# Reshaping an antibody against the ribonuclease P protein

The surface this antibody covered ran from a helix bearing arginine, alanine and serine, across a short strand, to loops rich in polar side chains. It belonged to the ribonuclease P protein component from candidate-phyla bacteria.

Target sequence: MLAKENRLKKKNDFARVMASGGMAGGPWLVLRFVKNQLEVSRAGFVCSKKTAKRAVDRNRIKRQLRESMRRVWLEMATGYDLVLIVRTPLMGQPFDEIQAALEKLLKKARLLKNNN

Starting antibody Fv: VH: EVQLQESGPSLVKPSQTLSLTCSVTGDSITSAGYSWIRKFPGNKLEYMGYITRRRPPEYHPSLKSRISITRDTSKNQYYLQLNSVTTEDTATYYCARMGDGYWGQGTSVTVSS VL: DIVLTQSPATLSVTPGDSVSLSCRASQSIGLELHWYQQKSHESPRLLIKYASESMSGIPSRFSGSGSGTDFTLSINSVETEDFGMYFCQQILSDPYTFGGGTKLEIK

Predicted complex (target, then binder):
């Protein structure tokens, strides 16, 4: 799980990332990202009722994404606020495929320290 | 309860190096990013640059060739050096903590022969 | 560099008047704009972050609005302690430039 200081929680912080941030999209996820004024990066996760009707399914995919982000965290650029938006094709995919999709998207957005 | 205090000379001659210190109390300088901002006569503010724990300093492009921002974590201080000053560098210099808007009191520096 | 243009340069008002201060960016900055107040002989004070979020302890008569390129700081019923300089700053990209300021002074 991501440490508390690395979680984007406040409604206004999500709104700011959506309004100000850059965007990288894929078939399974959309990433929005903007610099913050902090020493750390923070990540938030969105899964709408339109994407997954049942709360248990929404919570499961968010948990899987938090774990995927935790595994790549030390390779992440610092000082960014990120919002990851789940798209329907991501639902029910194996964890390894979810993690690969996340890593590809972070590379596309140039948010990895070694972004080769 | 975080406090920042600038110190250094109030008068510097042209072509010399301006050196300023920001002393931070109530927090560790490794927990946040810290910046230097100056206010010219006529109330114009210029963001000069900043330093963070994990990244090299970032500088305003117009100052990049003559500015240096460094720190000493054992003293909980960070520093500004501005080389080859001219009368156009006369300003009040502020140190500031990034992200939450804490500023020092400012120190007035005059560049004059 | 992102240029911020503040207008007017000076506002002369009587306490009790309501005023609006403008800040315009040379390109879209989303919500990445801060407002500062600087009274005589004081350091700048952050009033509003991210265009509209009031800092703790800021009187409710101060409010910020706008997004993209056009931003407004509103002061509803100016009080005598409000006179001074007001600056906007963009924090989208380095260098984090400031506007030229608006002086709020007593008529």
């Amino acid at each position: 799980m991501l440490a508390k200081e690395n979680r984007l929680k406040k409604k206004n912080d999500f709104a700011r990332v959506m309004a100000s941030g850059g965007m990288a999209g894929g078939p399974w996820l959309v990433l929005r990202f903007v610099k913050n004024q902090l020493e750390v990066s923070r990540a938030g996760f969105v899964c709408s009722k339109k994407t997954a009707k049942r709360a248990v399914d929404r919570n499961r995919i968010k948990r899987q994404l938090r774990e995927s982000m935790r595994r790549v965290w030390l390779e992440m650029a610092t000082g960014y606020d990120l919002v990851l938006i789940v798209r329907t094709p991501l639902m029910g995919q194996p964890f390894d495929e979810i993690q690969a999709a996340l890593e590809k998207l972070l590379k596309k957005a140039r948010l990895l320290k070694n972004n080769n | 309860e975080v406090q920042l205090q600038e110190s250094g000379p109030s008068l510097v001659k042209p072509s010399q190096t301006l050196s300023l210190t920001c002393s931070v109390t109530g927090d560790s300088i490794t927990s946040a990013g810290y910046s230097w901002i100056r206010k010219f006569p006529g109330n114009k503010l210029e963001y000069m640059g900043y330093i963070t724990r994990r990244r090299p300093p970032e500088y305003h492009p117009s100052l990049k060739s003559r500015i240096s921002i460094t720190r000493d974590t054992s003293k909980n201080q960070y520093y500004l050096q501005l080389n080859s000053v001219t009368t156009e560098d006369t300003a009040t210099y502020y140190c500031a903590r990034m992200g939450d808007g804490y500023w020092g009191q400012g120190t007035s520096v005059t560049v004059s022969s | 560099d992102i240029v911020l243009t503040q207008s007017p340069a000076t506002l002369s008002v009587t306490p009790g008047d309501s005023v609006s201060l403008s800040c315009r960016a040379s390109q879209s900055i989303g919500l990445e704009l801060h407002w500062y107040q600087q009274k005589s002989h004081e350091s700048p004070r952050l009033l509003i972050k991210y265009a509209s979020e009031s800092m703790s302890g800021i009187p409710s008569r101060f409010s910020g609005s706008g997004s993209g390129t056009d931003f407004t700081l509103s002061i509803n019923s100016v009080e005598t302690e409000d006179f001074g300089m007001y600056f906007c700053q963009q924090i989208l990209s380095d260098p984090y430039t400031f506007g030229g300021g608006t002086k709020l002074e007593i008529k």

All structures and outcomes here were computed, not measured. H: and L: mark the antibody's heavy and light chains, target residues have no prefix, and numbering runs sequentially along each chain. Each mutant was built on, and compared with, the best design so far, called the incumbent.

## Ile for L:Tyr50, Thr for L:Asp94

Isoleucine in place of L:Tyr50, with threonine in place of L:Asp94, was flagged for a large predicted affinity loss. The tyrosine had packed against Arg16, and the aspartate had formed a salt bridge with Lys35. The mutant could not be placed reliably, and either loss might have been responsible.

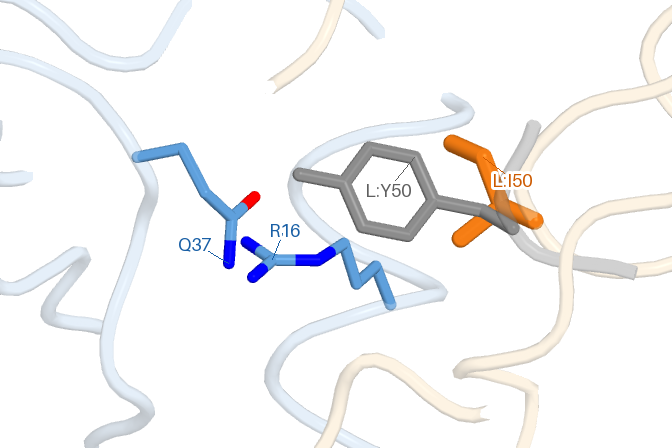
Isoleucine (orange) in place of L:Tyr50 (gray), with target residues Arg16 and Gln37 (blue). Only one of the repeated predictions is pictured each time, with dashes for its possible hydrogen bonds; the text counts only contacts that most of the models share.

## Leu for H:Thr52, Met for L:Glu32

With leucine in place of H:Thr52 and methionine in place of L:Glu32, the complex was predicted to form about as readily, so the incumbent stayed. Methionine gave up a salt bridge to Arg16 and a hydrogen bond to Ser20 but reached Val34, while leucine packed against Glu39. Added packing may have offset the lost polar contacts.

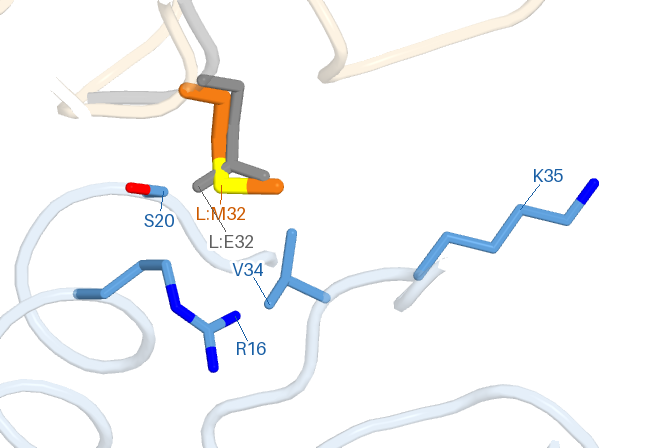
Methionine in place of L:Glu32, with Arg16, Ser20, Val34 and Lys35.

## Thr for L:Gly30, Phe for L:Ile91

For threonine in place of L:Gly30 and phenylalanine in place of L:Ile91, predicted binding was sharply down. The glycine had grazed Ala19 and Ser20, and the isoleucine Gln37. No dependable pose emerged, perhaps because the larger side chains lacked room.

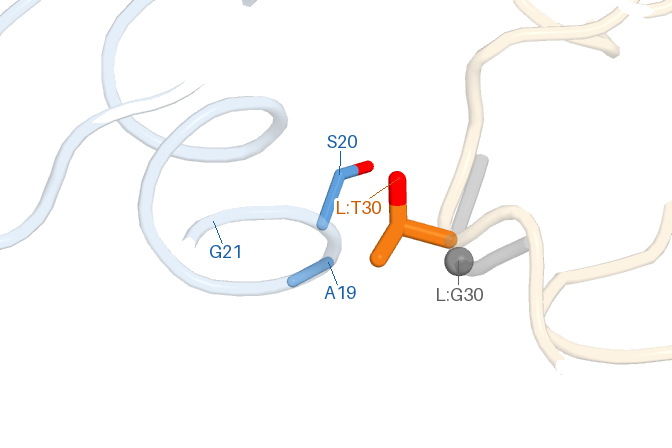
Threonine in place of L:Gly30, overlaid on the earlier pose, with Ala19, Ser20 and Gly21.

## Asn for H:Gly99, Gln for H:Gly101

The mutant with asparagine in place of H:Gly99 and glutamine in place of H:Gly101 was predicted to associate more readily, and became the incumbent. In CDR-H3, asparagine brushed Leu38 as well as Gln37, and glutamine newly reached Gln37. Amides plausibly suited this polar loop, though such faint contacts explained little.

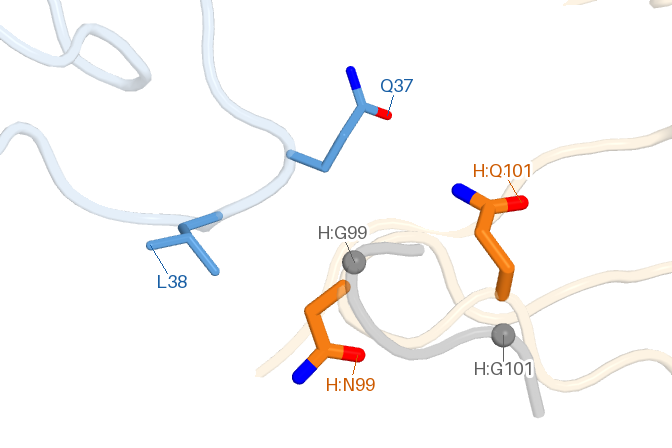
Asparagine and glutamine in place of H:Gly99 and H:Gly101, with Gln37 and Leu38.

## Tyr for H:Met98, Thr for L:Glu53

All told, tyrosine in place of H:Met98 and threonine in place of L:Glu53 made modelled binding far weaker. The methionine had skimmed Gln37, and the glutamate had rested on Asn12, near the like-charged Asp13. Tyrosine's bulk may have outweighed any relief of that repulsion, but there was no reliable pose to check.

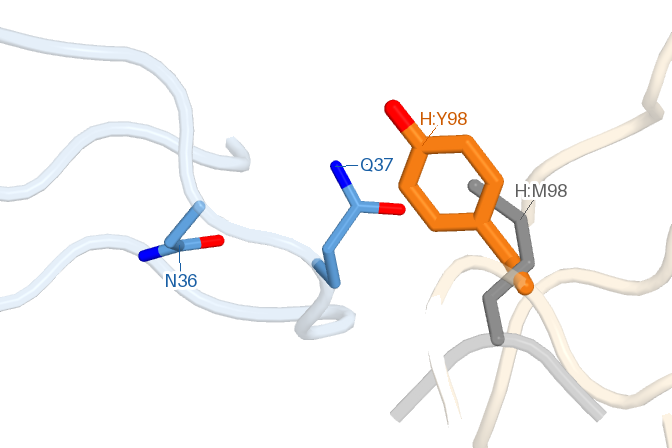
Tyrosine in place of H:Met98, overlaid on the earlier pose, with Asn36 and Gln37.

## Gln for L:Glu32

With glutamine in place of L:Glu32, the antibody was predicted to engage the target more strongly, and the substitution was kept. The salt bridge to Arg16 became a hydrogen bond, and the hydrogen bond to Ser20 disappeared. Glutamine still packed against both, and added Val34 and a hydrogen bond to the Lys35 backbone. Unlike a carboxylate, an amide can donate hydrogen bonds as well as accept them, which probably suited this spot.

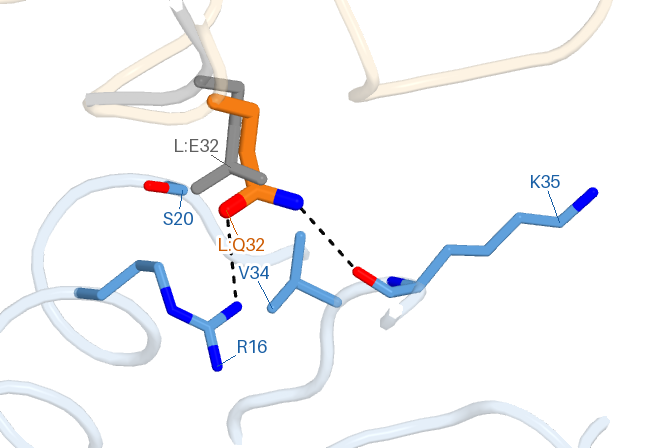
Glutamine in place of L:Glu32, with Arg16, Ser20, Val34 and Lys35.

## Gly for H:Ala32, Leu for H:Gln101

Glycine in place of H:Ala32 and leucine in place of H:Gln101 drew a flag for lower predicted affinity. Their light contacts, with Glu39 and Gln37 respectively, persisted and offered no explanation. Glycine may have loosened its loop, or leucine may have suited its polar neighbour poorly.

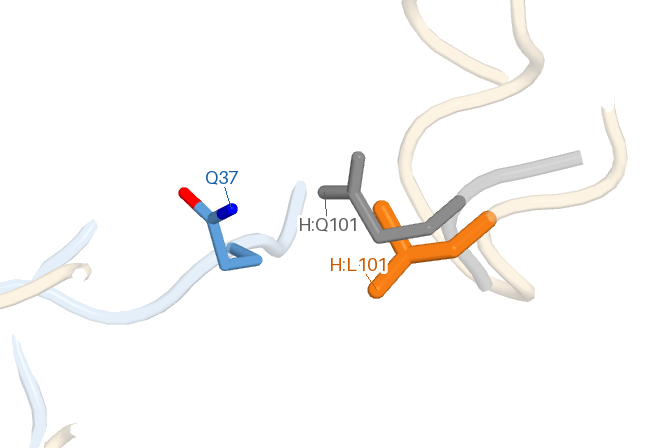
Leucine in place of H:Gln101, with Gln37.

## Pro for L:Gly30, His for L:Tyr50

Given proline in place of L:Gly30 and histidine in place of L:Tyr50, the complex was expected to form far less readily. Its arrangement was uncertain. Proline could have strained the backbone beside Ala19 and Ser20, while histidine offered Arg16 a smaller ring.

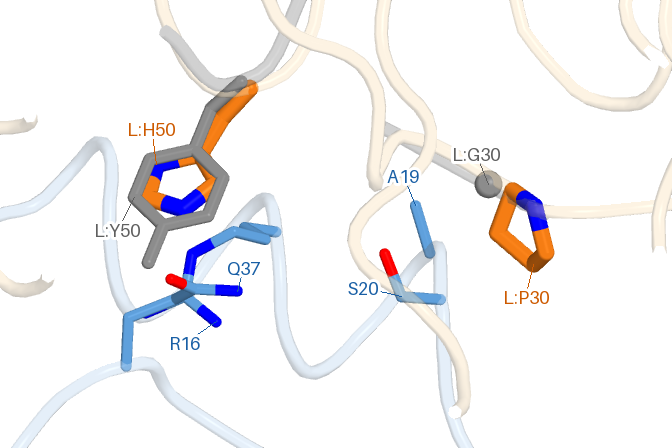
Histidine and proline in place of L:Tyr50 and L:Gly30, with Arg16, Ala19, Ser20 and Gln37.

## Lys for H:Ser31, Trp for H:Tyr34

For lysine in place of H:Ser31 and tryptophan in place of H:Tyr34, computed binding was up, and both were carried forward. Lysine only grazed Glu39, as serine had, and neither aromatic residue touched the target steadily. Direct contacts did not explain the gain; an effect on the shape of CDR-H1 was one possibility.

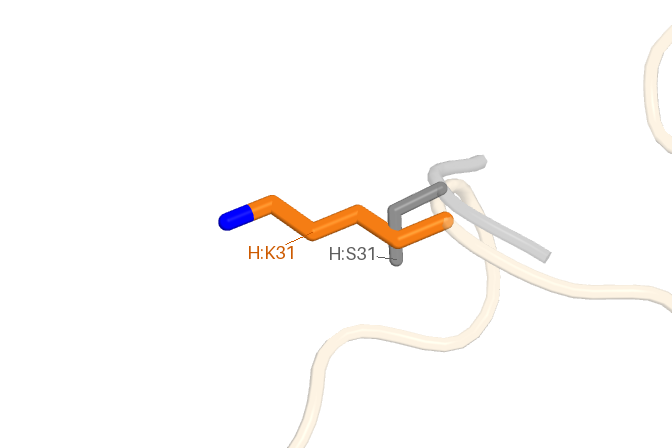
Lysine in place of H:Ser31, with no target residue close enough to draw.

## Ile for H:Ala32, Trp for L:Tyr50

The mutant carrying isoleucine in place of H:Ala32 and tryptophan in place of L:Tyr50 was predicted to associate far less readily. In the incumbent, the tyrosine both packed against Arg16 and hydrogen-bonded to the Asn36 backbone. Tryptophan may have failed to do both, or isoleucine may have crowded Glu39; no trustworthy pose settled the matter.

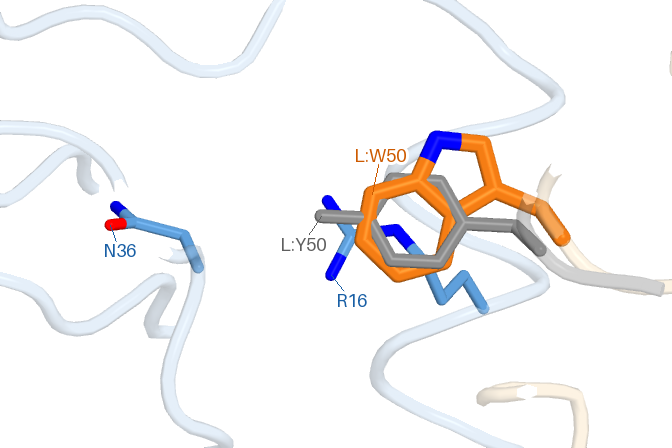
Tryptophan in place of L:Tyr50, with Arg16 and Asn36.

## Ile for L:Leu31, Phe for L:Tyr50

Together, isoleucine in place of L:Leu31 and phenylalanine in place of L:Tyr50 left predicted binding much weaker, with no convincing pose. Phenylalanine lacked the hydroxyl for bonding to Asn36. Isoleucine, branching nearer the backbone, may also have disturbed leucine's fit against Arg16 and Ala19 and its backbone hydrogen bond to Ser20.

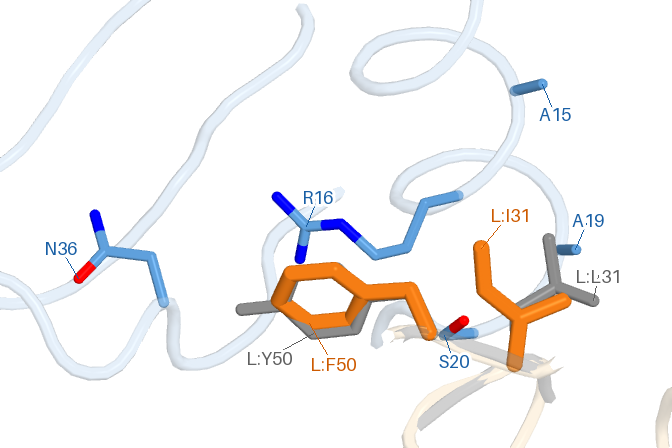
Isoleucine and phenylalanine in place of L:Leu31 and L:Tyr50, overlaid on the earlier pose, with Arg16, Ala19, Ser20 and Asn36.

## Lys for H:Arg53, Phe for L:Ile91

With lysine in place of H:Arg53 and phenylalanine in place of L:Ile91, the modelled antibody engaged the target far less strongly. Yet lysine kept the backbone hydrogen bond to Glu39, and phenylalanine lay against Gln37 as isoleucine had. The contacts left the drop unexplained.

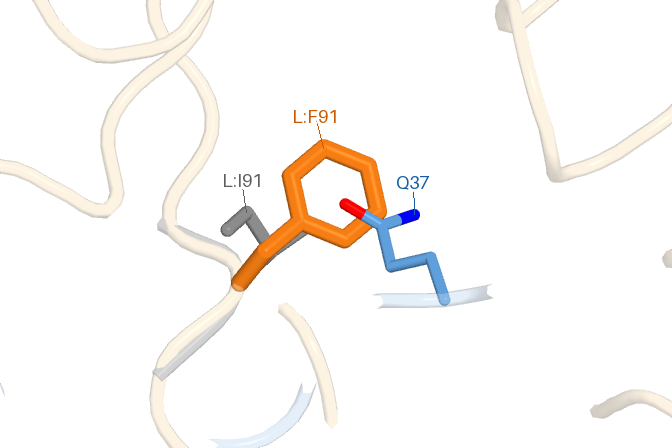
Phenylalanine in place of L:Ile91, with Gln37.

## Lys for H:Ala32, His for H:Arg55

Lysine in place of H:Ala32 and histidine in place of H:Arg55 were flagged for a steep fall in predicted affinity. Histidine retained a hydrogen bond to Thr78 and added packing against Thr78 and Lys113, while lysine, like alanine, hardly met Glu39. Nothing in these contacts accounted for the loss.

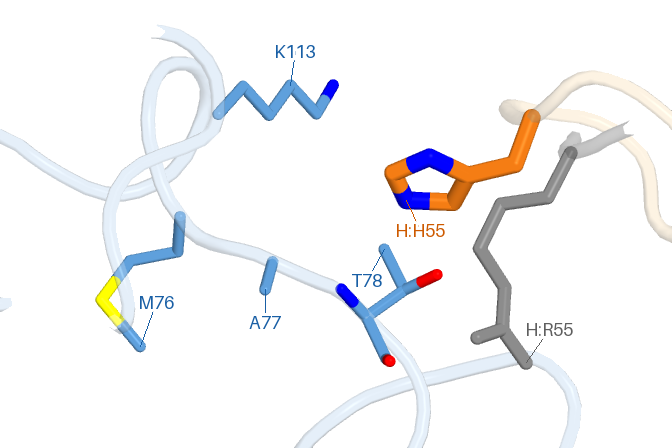
Histidine in place of H:Arg55, with Met76, Ala77, Thr78 and Lys113.

## Tyr for H:Thr52, Glu for L:Tyr50

With tyrosine in place of H:Thr52 and glutamate in place of L:Tyr50, the complex was expected to form much less readily. Its pose was unresolved. A charge complementary to Arg16 may have been no substitute for a ring, or tyrosine may have overfilled threonine's place against Glu39.

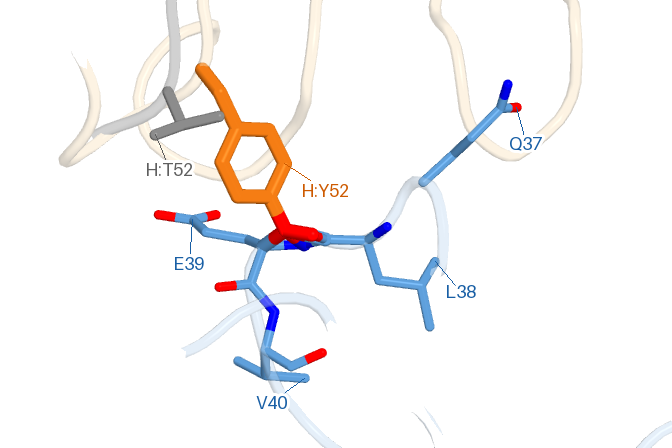
Tyrosine in place of H:Thr52, with Gln37, Leu38, Glu39 and Val40.

## Gln for H:Arg54, Leu for H:Arg55

The call on glutamine in place of H:Arg54 and leucine in place of H:Arg55 was a large drop in predicted binding. Glutamine settled against Thr78, but leucine lost the hydrogen bond to it. Removing positive charge near Glu39 may also have hurt.

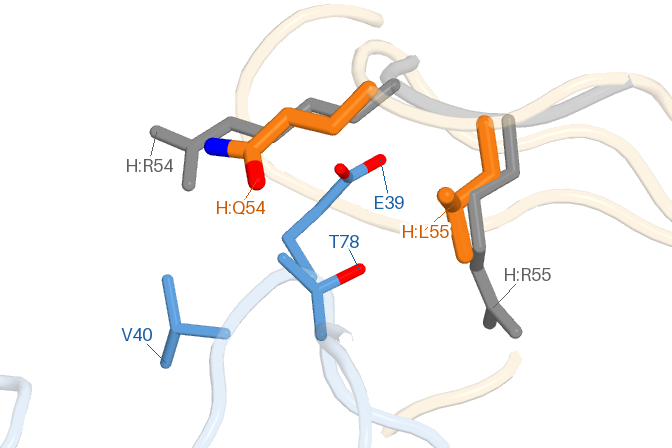
Leucine and glutamine in place of H:Arg55 and H:Arg54, with Glu39, Val40 and Thr78.

## The resulting design

The best design carried lysine in place of H:Ser31, tryptophan in place of H:Tyr34, asparagine in place of H:Gly99, and glutamine in place of both H:Gly101 and L:Glu32. Its predicted binding was far better than the starting antibody's, and its interface was modelled with confidence.

Final sequence: VH: EVQLQESGPSLVKPSQTLSLTCSVTGDSITKAGWSWIRKFPGNKLEYMGYITRRRPPEYHPSLKSRISITRDTSKNQYYLQLNSVTTEDTATYYCARMNDQYWGQGTSVTVSS VL: DIVLTQSPATLSVTPGDSVSLSCRASQSIGLQLHWYQQKSHESPRLLIKYASESMSGIPSRFSGSGSGTDFTLSINSVETEDFGMYFCQQILSDPYTFGGGTKLEIK

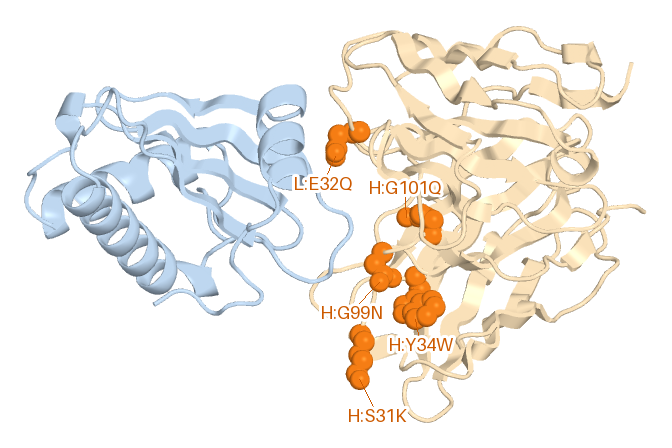
The final complex, with the target pale blue, the antibody pale orange and the changed side chains as orange spheres.

## What this target wanted

Along the helix and strand, the predictions favored L:Leu31 packing against Arg16 and Ala19, the amide of L:Gln32 linking Arg16 to the Lys35 backbone, and acidic L:Asp94 pairing with Lys35. They also favored L:Tyr50, with a ring for Arg16 and a hydroxyl for the Asn36 backbone. Every mutant replacing it fared far worse, although each carried a second substitution.

Around Gln37, they favored hydrogen-bonding partners in H:Gln101 and L:His34, beside the aliphatic L:Ile91. Glu39 was held by the small H:Thr52 and the backbones of H:Gly33 and H:Arg53, and Thr78 by a hydrogen bond from H:Arg55.

The predictions argued against replacing L:Gly30 or H:Ala32, removing the CDR-H2 arginines, or putting aromatic rings in place of L:Ile91, H:Thr52 or H:Met98. Those cautions all rested on paired substitutions; the one preference shown in isolation was for glutamine over glutamate beside Arg16.